Interviewer: What surface does this antibody Fv cover on its target, an archaeal peptidase S24/S26A/S26B/S26C domain-containing protein?

The target sequence is: MAQIQAVIVGESMSPTLADGQMVIFSTPEERKPSPNDIVLFSHPYKRMNLVKRISHITDEGKYFMVGDNSDLLSSEDSHNFGPIAGEKIMGVLRETD

The starting Fv is: VH: EVQLVQSGGGLVQPGRSLRLSCTASGFIFSKYYMSWVRQAPGKGLEWVGFITIKLYKYTTEYAASVKGRFTISRDDSKSIAYLQMNSLKTEDTAVYYCTRKDGPLLYWGQGTLVTVSS VL: DVVMTQSPLSLPVTPGEPASISCRSSQSLLKDDDVQYLDWYLQKPGQSPQLLIYLVSNRASGVPDRFSGSGSGTDFTLKISRVEAEDVGVYYCMQSVKGGLWTFGPGTKVDIK

A model of the two together, with the target as the first chain:
Amino acid sequence: MAQIQAVIVGESMSPTLADGQMVIFSTPEERKPSPNDIVLFSHPYKRMNLVKRISHITDEGKYFMVGDNSDLLSSEDSHNFGPIAGEKIMGVLRETD
Amino acid sequence: EVQLVQSGGGLVQPGRSLRLSCTASGFIFSKYYMSWVRQAPGKGLEWVGFITIKLYKYTTEYAASVKGRFTISRDDSKSIAYLQMNSLKTEDTAVYYCTRKDGPLLYWGQGTLVTVSS
Amino acid sequence: DVVMTQSPLSLPVTPGEPASISCRSSQSLLKDDDVQYLDWYLQKPGQSPQLLIYLVSNRASGVPDRFSGSGSGTDFTLKISRVEAEDVGVYYCMQSVKGGLWTFGPGTKVDIK
Repeated sequence: MAQIQAVIVGESMSPTLADGQMVIFSTPEERKPSPNDIVLFSHPYKRMNLVKRISHITDEGKYFMVGDNSDLLSSEDSHNFGPIAGEKIMGVLRETD
Repeated sequence: EVQLVQSGGGLVQPGRSLRLSCTASGFIFSKYYMSWVRQAPGKGLEWVGFITIKLYKYTTEYAASVKGRFTISRDDSKSIAYLQMNSLKTEDTAVYYCTRKDGPLLYWGQGTLVTVSS
Repeated sequence: DVVMTQSPLSLPVTPGEPASISCRSSQSLLKDDDVQYLDWYLQKPGQSPQLLIYLVSNRASGVPDRFSGSGSGTDFTLKISRVEAEDVGVYYCMQSVKGGLWTFGPGTKVDIK
């Protein structure tokens, strides 16, 4: 099973994922990203990887990313840089029941 | 189809108040920031302010020219954004646009003229 | 506050020729993480503004490839490789920092000679 390991930096996914937490993602080939999934993706305009939750899929088929933290300043997400093309998604973590 | 349909403009005297409405359809309104931009007759665009979403406690931000006089709010159950304009000045005369923020300001309403004149 | 300026303010063009519009910010838009929130909008006569370019160089959906954006720091450029009659209108740059105040440039009116 293809997997990607990442260490969470910052507070944008608090309280769901903590700063310093190690998380293992499945590749998107095994599961197509869906609303409410937590995903690892390449920022389309920066040299960095981000972890965010998929809020919804736009009319153009792109993924609108949001952080879980209610502090506006904790997150840079699709409200700032716009929705993300699916090929930028590198890993998927499913929301459990 | 995404639509932003605006209402509530008109002629009003200085010092009075007016509320503009922006009714959204074709998308999940509650997931998007909403912004207001105005344009005085024959002039350029001026950002007025924005309102965030429920996750960020509907925080707002305003341009200095309107801060303290204008209030942006939203009703997610009705898919309506509001601009409450108090203590209106002649300098507030403009076409007011509501916009949906998708990173940039992607969808714009048709604009509503507000004329502040004695 | 970030002040945006544009040059020229009026740009008469001949169809088929290139056009170039400059936008400058009073402060660098280059932040810690290299993303620059600089967008371009076109307002055609009698219409609402429409997005052309976002994040310096990315064309919005449906925008022809004759439009391109470039720049960094304080200096940004919108280019039209071959102006067409439908390109008439006022072009605005805008900066949109996260959690901050957004400002438009004063606009550049593009008109056919």

Designer: The heavy chain covers His56, Phe64, the Ser70 to Leu72 loop, Ser78 and His79. The light chain covers Tyr45, Lys46, Ser75, Glu76, Asn80 and Phe81. All structures and outcomes here are computed, with nothing measured. Binder residues carry H: or L:, target residues have no prefix, and numbering is sequential along each chain. Each round builds on the reference, the best design so far.

Interviewer: What comes of the substitutions H:Y32F/H:T59A?

Designer: Predicted affinity decreases sharply. H:Tyr32 lies against His56 and Phe64 and hydrogen-bonds to His56, while H:Thr59 only grazes Leu72. Phenylalanine lacks the hydroxyl, so losing that bond may matter, but the variant has no reliable pose to inspect.

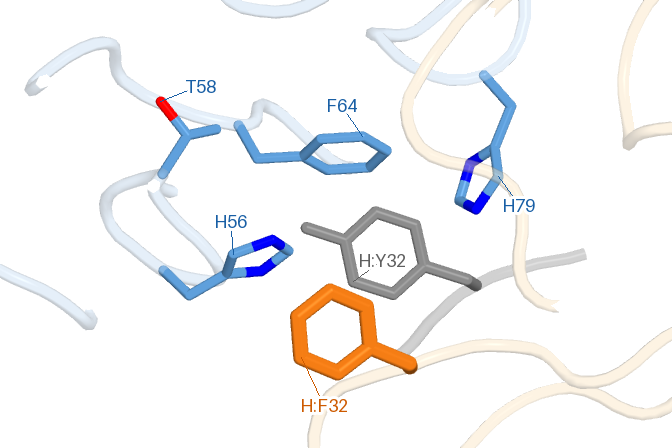
H:Y32F near target His56 and Phe64, with the old side chain gray, the new one orange and target residues blue. The close-ups each come from a single predicted structure, whose polar contacts are dashed; a bond that most other predictions lack is treated as absent in the text.

Interviewer: And H:Y32N/L:Y54R?

Designer: That pair is far inferior by the score, again without a dependable pose. Asparagine removes the ring that meets His56 and Phe64, and arginine puts a charge where L:Tyr54 skims Tyr45 and Lys62. Either could be responsible.

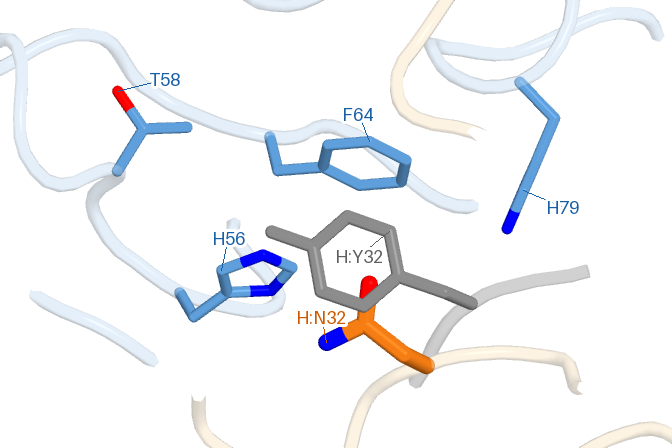
H:Y32N beside target His56 and Phe64.

Interviewer: How about H:Y56I/L:L55F?

Designer: It is computed to be strongly unfavorable. H:Tyr56 rests on Ser70, Asp71 and Leu72, and L:Leu55 fits against Tyr45 and Phe81. Removing one ring and adding another may spoil both fits, though the variant cannot be placed with confidence.

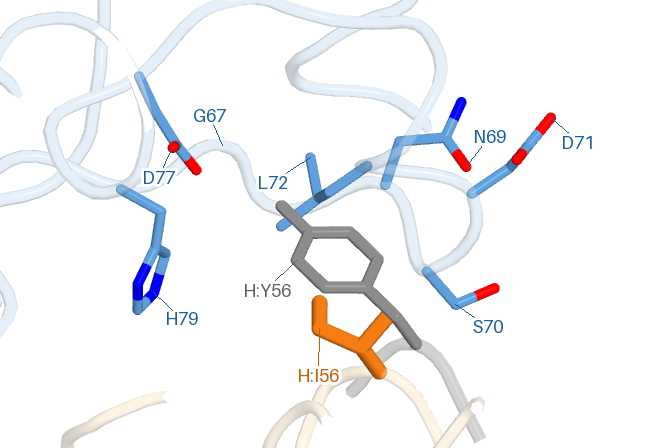
H:Y56I at target Ser70, Asp71 and Leu72.

Interviewer: What does L:V35D/L:K98R do?

Designer: Predicted affinity increases, and this becomes the reference. L:Val35 leans on Tyr45 and Lys46, whereas L:Asp35 hydrogen-bonds to His43 and, through its backbone, to Glu76. L:Arg98 keeps lysine's bond to the Ser75 backbone and extends its packing from Glu76 to Ser75 and Asn80. These polar contacts plausibly outweigh placing an acid near Glu76 and losing some heavy-chain contact with Asp71 and Leu72.

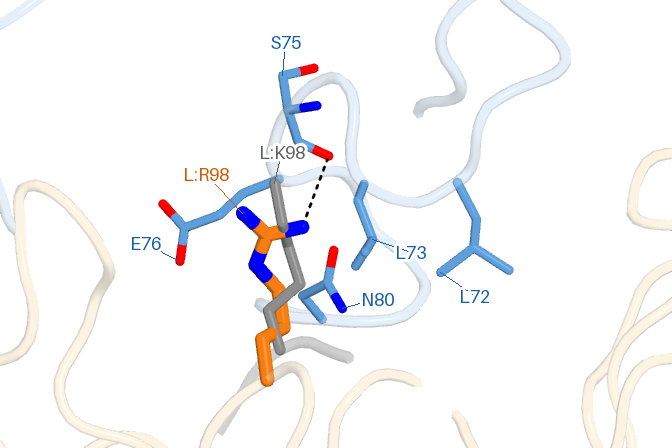
L:K98R with target Ser75, Glu76 and Asn80.

Interviewer: From there, what about H:Y56R/H:Y107N?

Designer: It is predicted to be very harmful. H:Arg56 trades tyrosine's Leu72 contact for a salt bridge with Asp77 and a bond to the Asn69 backbone. H:Asn107 loses tyrosine's hydrogen bond to Asp59, and some light-chain contacts with Glu76 and Phe81 disappear. The new salt bridge apparently cannot compensate.

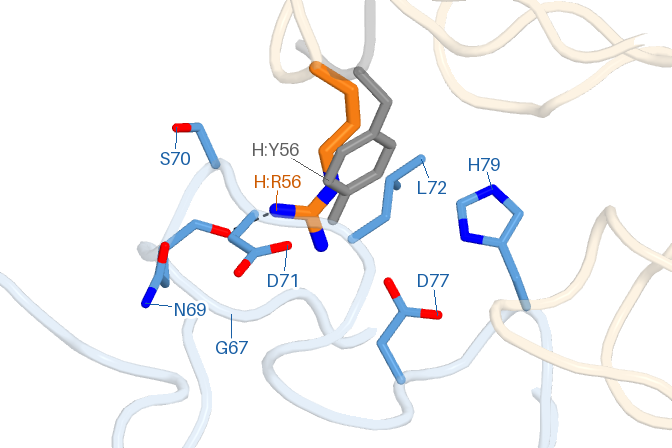
H:Y56R among target Asn69, Ser70, Leu72 and Asp77.

Interviewer: How does L:Y37E/L:R98H fare?

Designer: It is inferior by the score. L:Glu37 bonds to Asn80, but replaces tyrosine's hydrogen bond to Glu76 with a nearby like charge. L:His98 keeps the Ser75 bond and adds others to Asn80 and the Leu72 backbone, yet histidine is mostly neutral. A less favorable charge balance around Glu76 may be the cost.

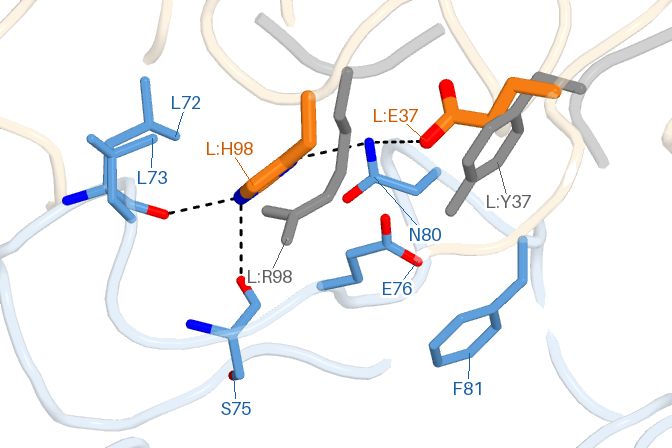
L:Y37E/L:R98H around target Ser75, Glu76 and Asn80.

Interviewer: And H:R100Y/H:G103K?

Designer: Predicted affinity decreases greatly, and no trustworthy pose emerges. In the reference, H:Arg100 forms a salt bridge with Asp59, and H:Gly103 bonds backbone to backbone with Ser78. Tyrosine cannot supply the charge, and such a close approach may leave no room for lysine.

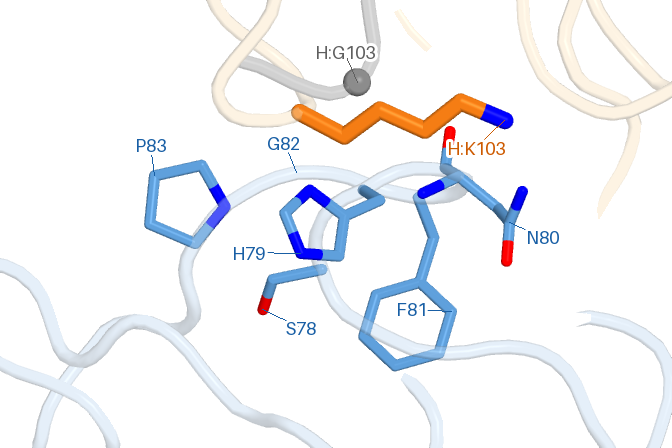
H:G103K laid onto the reference pose, near target Ser78 and His79.

Interviewer: What happens with H:Y56L/H:T59L?

Designer: The pair is computed to be unfavorable. H:Leu56 retains tyrosine's contacts with Ser70 and Leu72 and adds Asp71, while H:Leu59 meets Leu72 more fully than threonine does. The contacts do not explain this result.

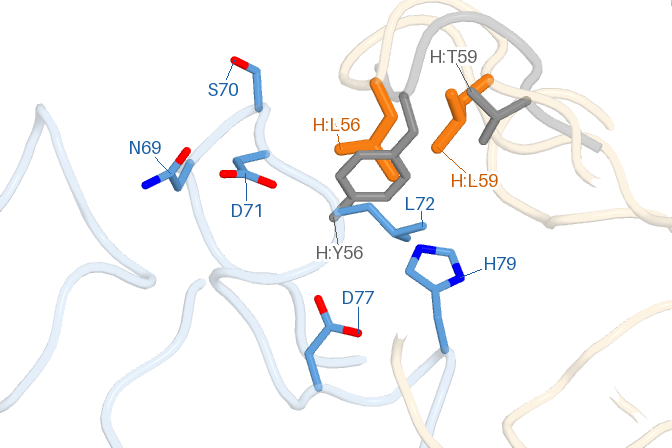
H:Y56L/H:T59L beside target Ser70, Asp71 and Leu72.

Interviewer: What about H:L55N/L:Y37D?

Designer: By the score, it is far inferior. H:Asn55, like the leucine, only brushes the target. L:Asp37 bonds to Asn80 but loses tyrosine's packing there and its bond to Glu76. Both acids tried at this position give up that bond, which suggests it matters.

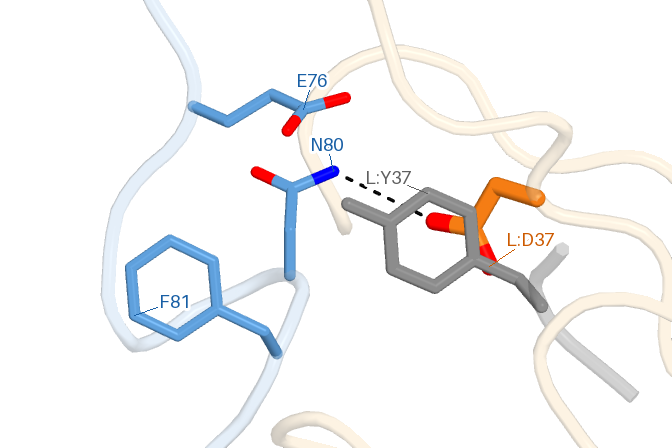
L:Y37D with target Glu76, Asn80 and Phe81.

Interviewer: And H:L55Q/L:Y54I?

Designer: This is predicted to be helpful, and both substitutions join the reference. H:Gln55 hydrogen-bonds to the Gly67 backbone, which leucine's side chain cannot do and asparagine may be too short for. L:Ile54 settles against Tyr45, where tyrosine makes only glancing contact. L:Asp35 also gains a salt bridge with Lys46, so the benefit has several possible sources.

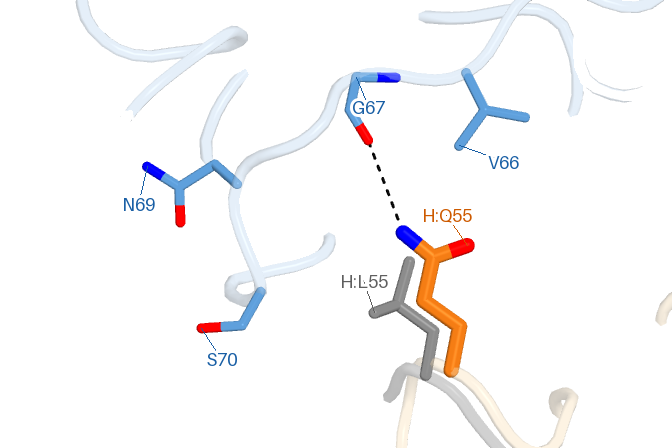
H:L55Q near target Gly67, Asn69 and Ser70.

Interviewer: How does H:Y33I/L:D34E compare?

Designer: It is superior by the score and becomes the reference. H:Ile33 touches His79 as tyrosine does, and L:Glu34 lies against Glu76 as aspartate does, despite the like charge. The gain may be indirect: H:Gln55 adds a bond to the Asn69 backbone and H:Tyr56 reaches His79, although L:Arg98 loses its packing against Ser75.

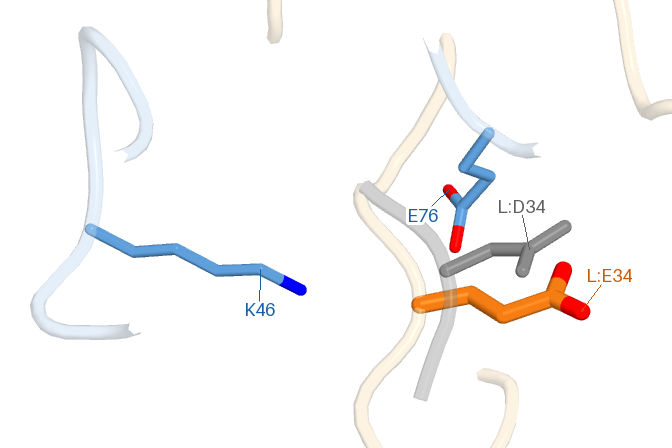
L:D34E with target Lys46 and Glu76.

Interviewer: What does a round with L:D35V/L:I54Y show?

Designer: Restoring those starting residues decreases predicted affinity. L:Val35 touches Lys46 but gives up the salt bridge and the bonds to His43 and Glu76. L:Tyr54 hydrogen-bonds to Tyr45 in place of isoleucine's packing, and the heavy chain loses contacts with Asp59. This supports a role for the aspartate without isolating it.

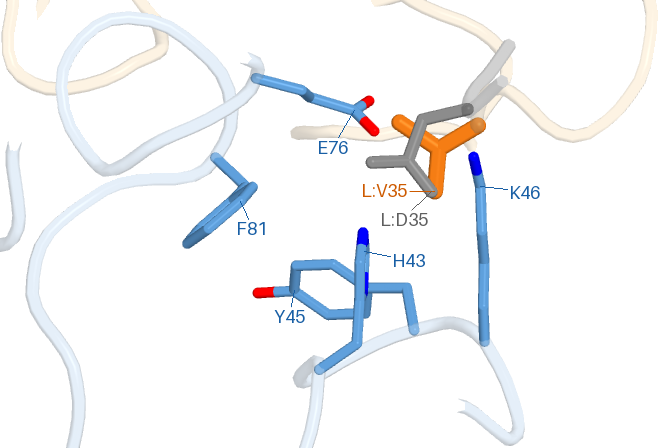
L:D35V among target His43, Lys46 and Glu76.

Interviewer: And H:I33D/H:Y56F?

Designer: That is computed to be highly unfavorable. H:Asp33 swaps nonpolar contact with His79 for a hydrogen bond. H:Phe56 stays by His79 but leaves the Ser70 to Leu72 loop for Ser55, Phe64 and Val66, while H:Tyr32 loses Phe64. The heavy chain seems to shift into a poorer fit.

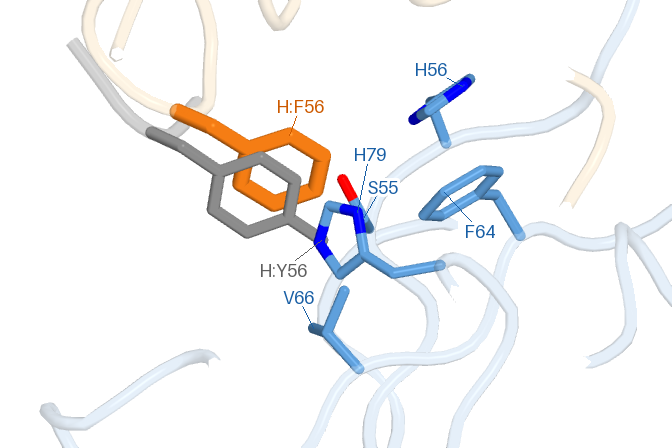
H:Y56F near target Phe64, Val66 and His79, with the old binder laid onto the new pose.

Interviewer: What comes of H:F27M/L:R98D?

Designer: It is predicted to be severely harmful. H:Met27 loses only a marginal contact with Asp59. L:Asp98 hardly reaches Leu73, whereas arginine bonds to the Leu73 and Ser75 backbones and lies along Glu76. A short acid lacking hydrogen-bond donors probably suits this loop poorly. Contacts from L:Asp33 to Lys46 and from L:Glu34 to Glu76 also vanish.

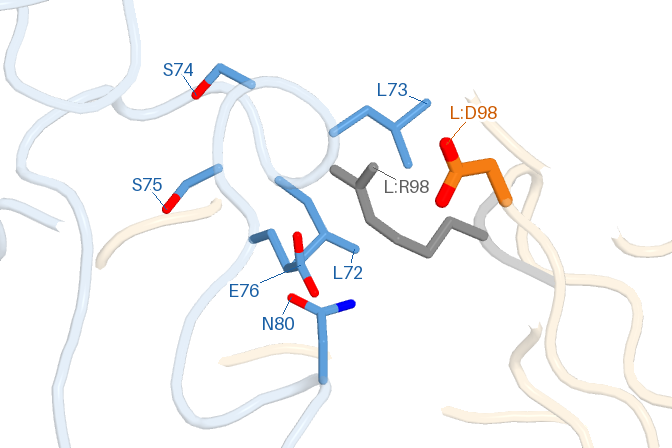
L:R98D at target Leu73, Ser75 and Glu76.

Interviewer: How about H:I53T/L:G99R?

Designer: Predicted affinity decreases. H:Thr53 loses isoleucine's faint contact with His79, while L:Arg99 rests against Leu73, which glycine scarcely meets. These small changes offer no clear explanation.

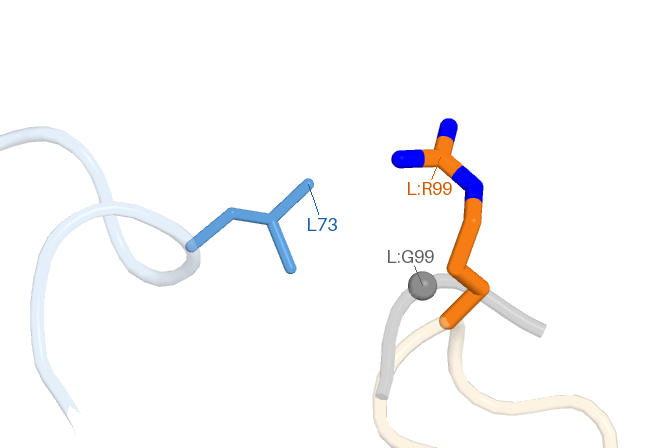
L:G99R beside target Leu73.

Interviewer: Which design is best overall?

Designer: The one carrying H:Y33I/H:L55Q/L:D34E/L:V35D/L:Y54I/L:K98R. It is far superior to the start by the score, and its interface is predicted with confidence.

Its sequence is: VH: EVQLVQSGGGLVQPGRSLRLSCTASGFIFSKYIMSWVRQAPGKGLEWVGFITIKQYKYTTEYAASVKGRFTISRDDSKSIAYLQMNSLKTEDTAVYYCTRKDGPLLYWGQGTLVTVSS VL: DVVMTQSPLSLPVTPGEPASISCRSSQSLLKDDEDQYLDWYLQKPGQSPQLLIILVSNRASGVPDRFSGSGSGTDFTLKISRVEAEDVGVYYCMQSVRGGLWTFGPGTKVDIK

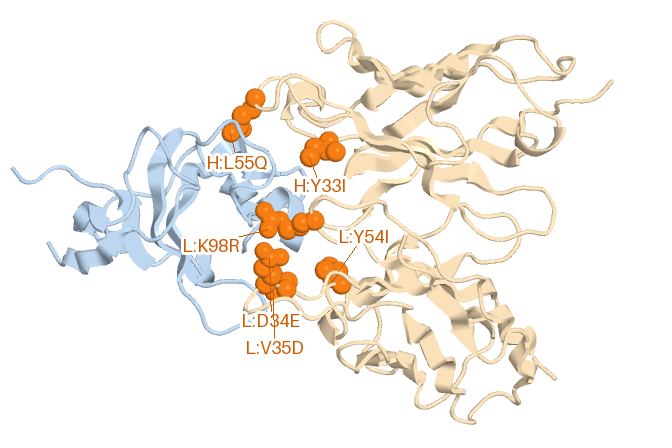
The final complex, with the target pale blue, the binder pale orange and side chains that differ from the start as orange spheres.

Interviewer: So what does this target want from a binder?

Designer: The substitutions come in pairs, so single-position preferences are inferences. On the heavy chain, the predictions favor H:Tyr32, with its ring and hydroxyl, at His56 and Phe64, and H:Tyr56 along the Ser70 to Leu72 loop. They favor nonpolar H:Ile33 at His79, and an amide long enough to reach the target backbone, as in H:Gln55. H:Arg100 and H:Tyr107 hold Asp59, while small H:Gly103 allows backbone bonding to Ser78 and His79.

On the light chain, they favor acidic L:Asp35 by His43 and Lys46, aliphatic L:Ile54 and L:Leu55 against Tyr45, and the hydrogen-bond donors L:Tyr37 and L:Arg98 at the Leu73 to Glu76 loop. Acids near Glu76 are tolerated as L:Glu34 and L:Asp35, but disfavored in place of L:Tyr37 or L:Arg98. The predictions also argue against replacing H:Tyr32, or trading away H:Tyr56 even for a residue that makes new contacts.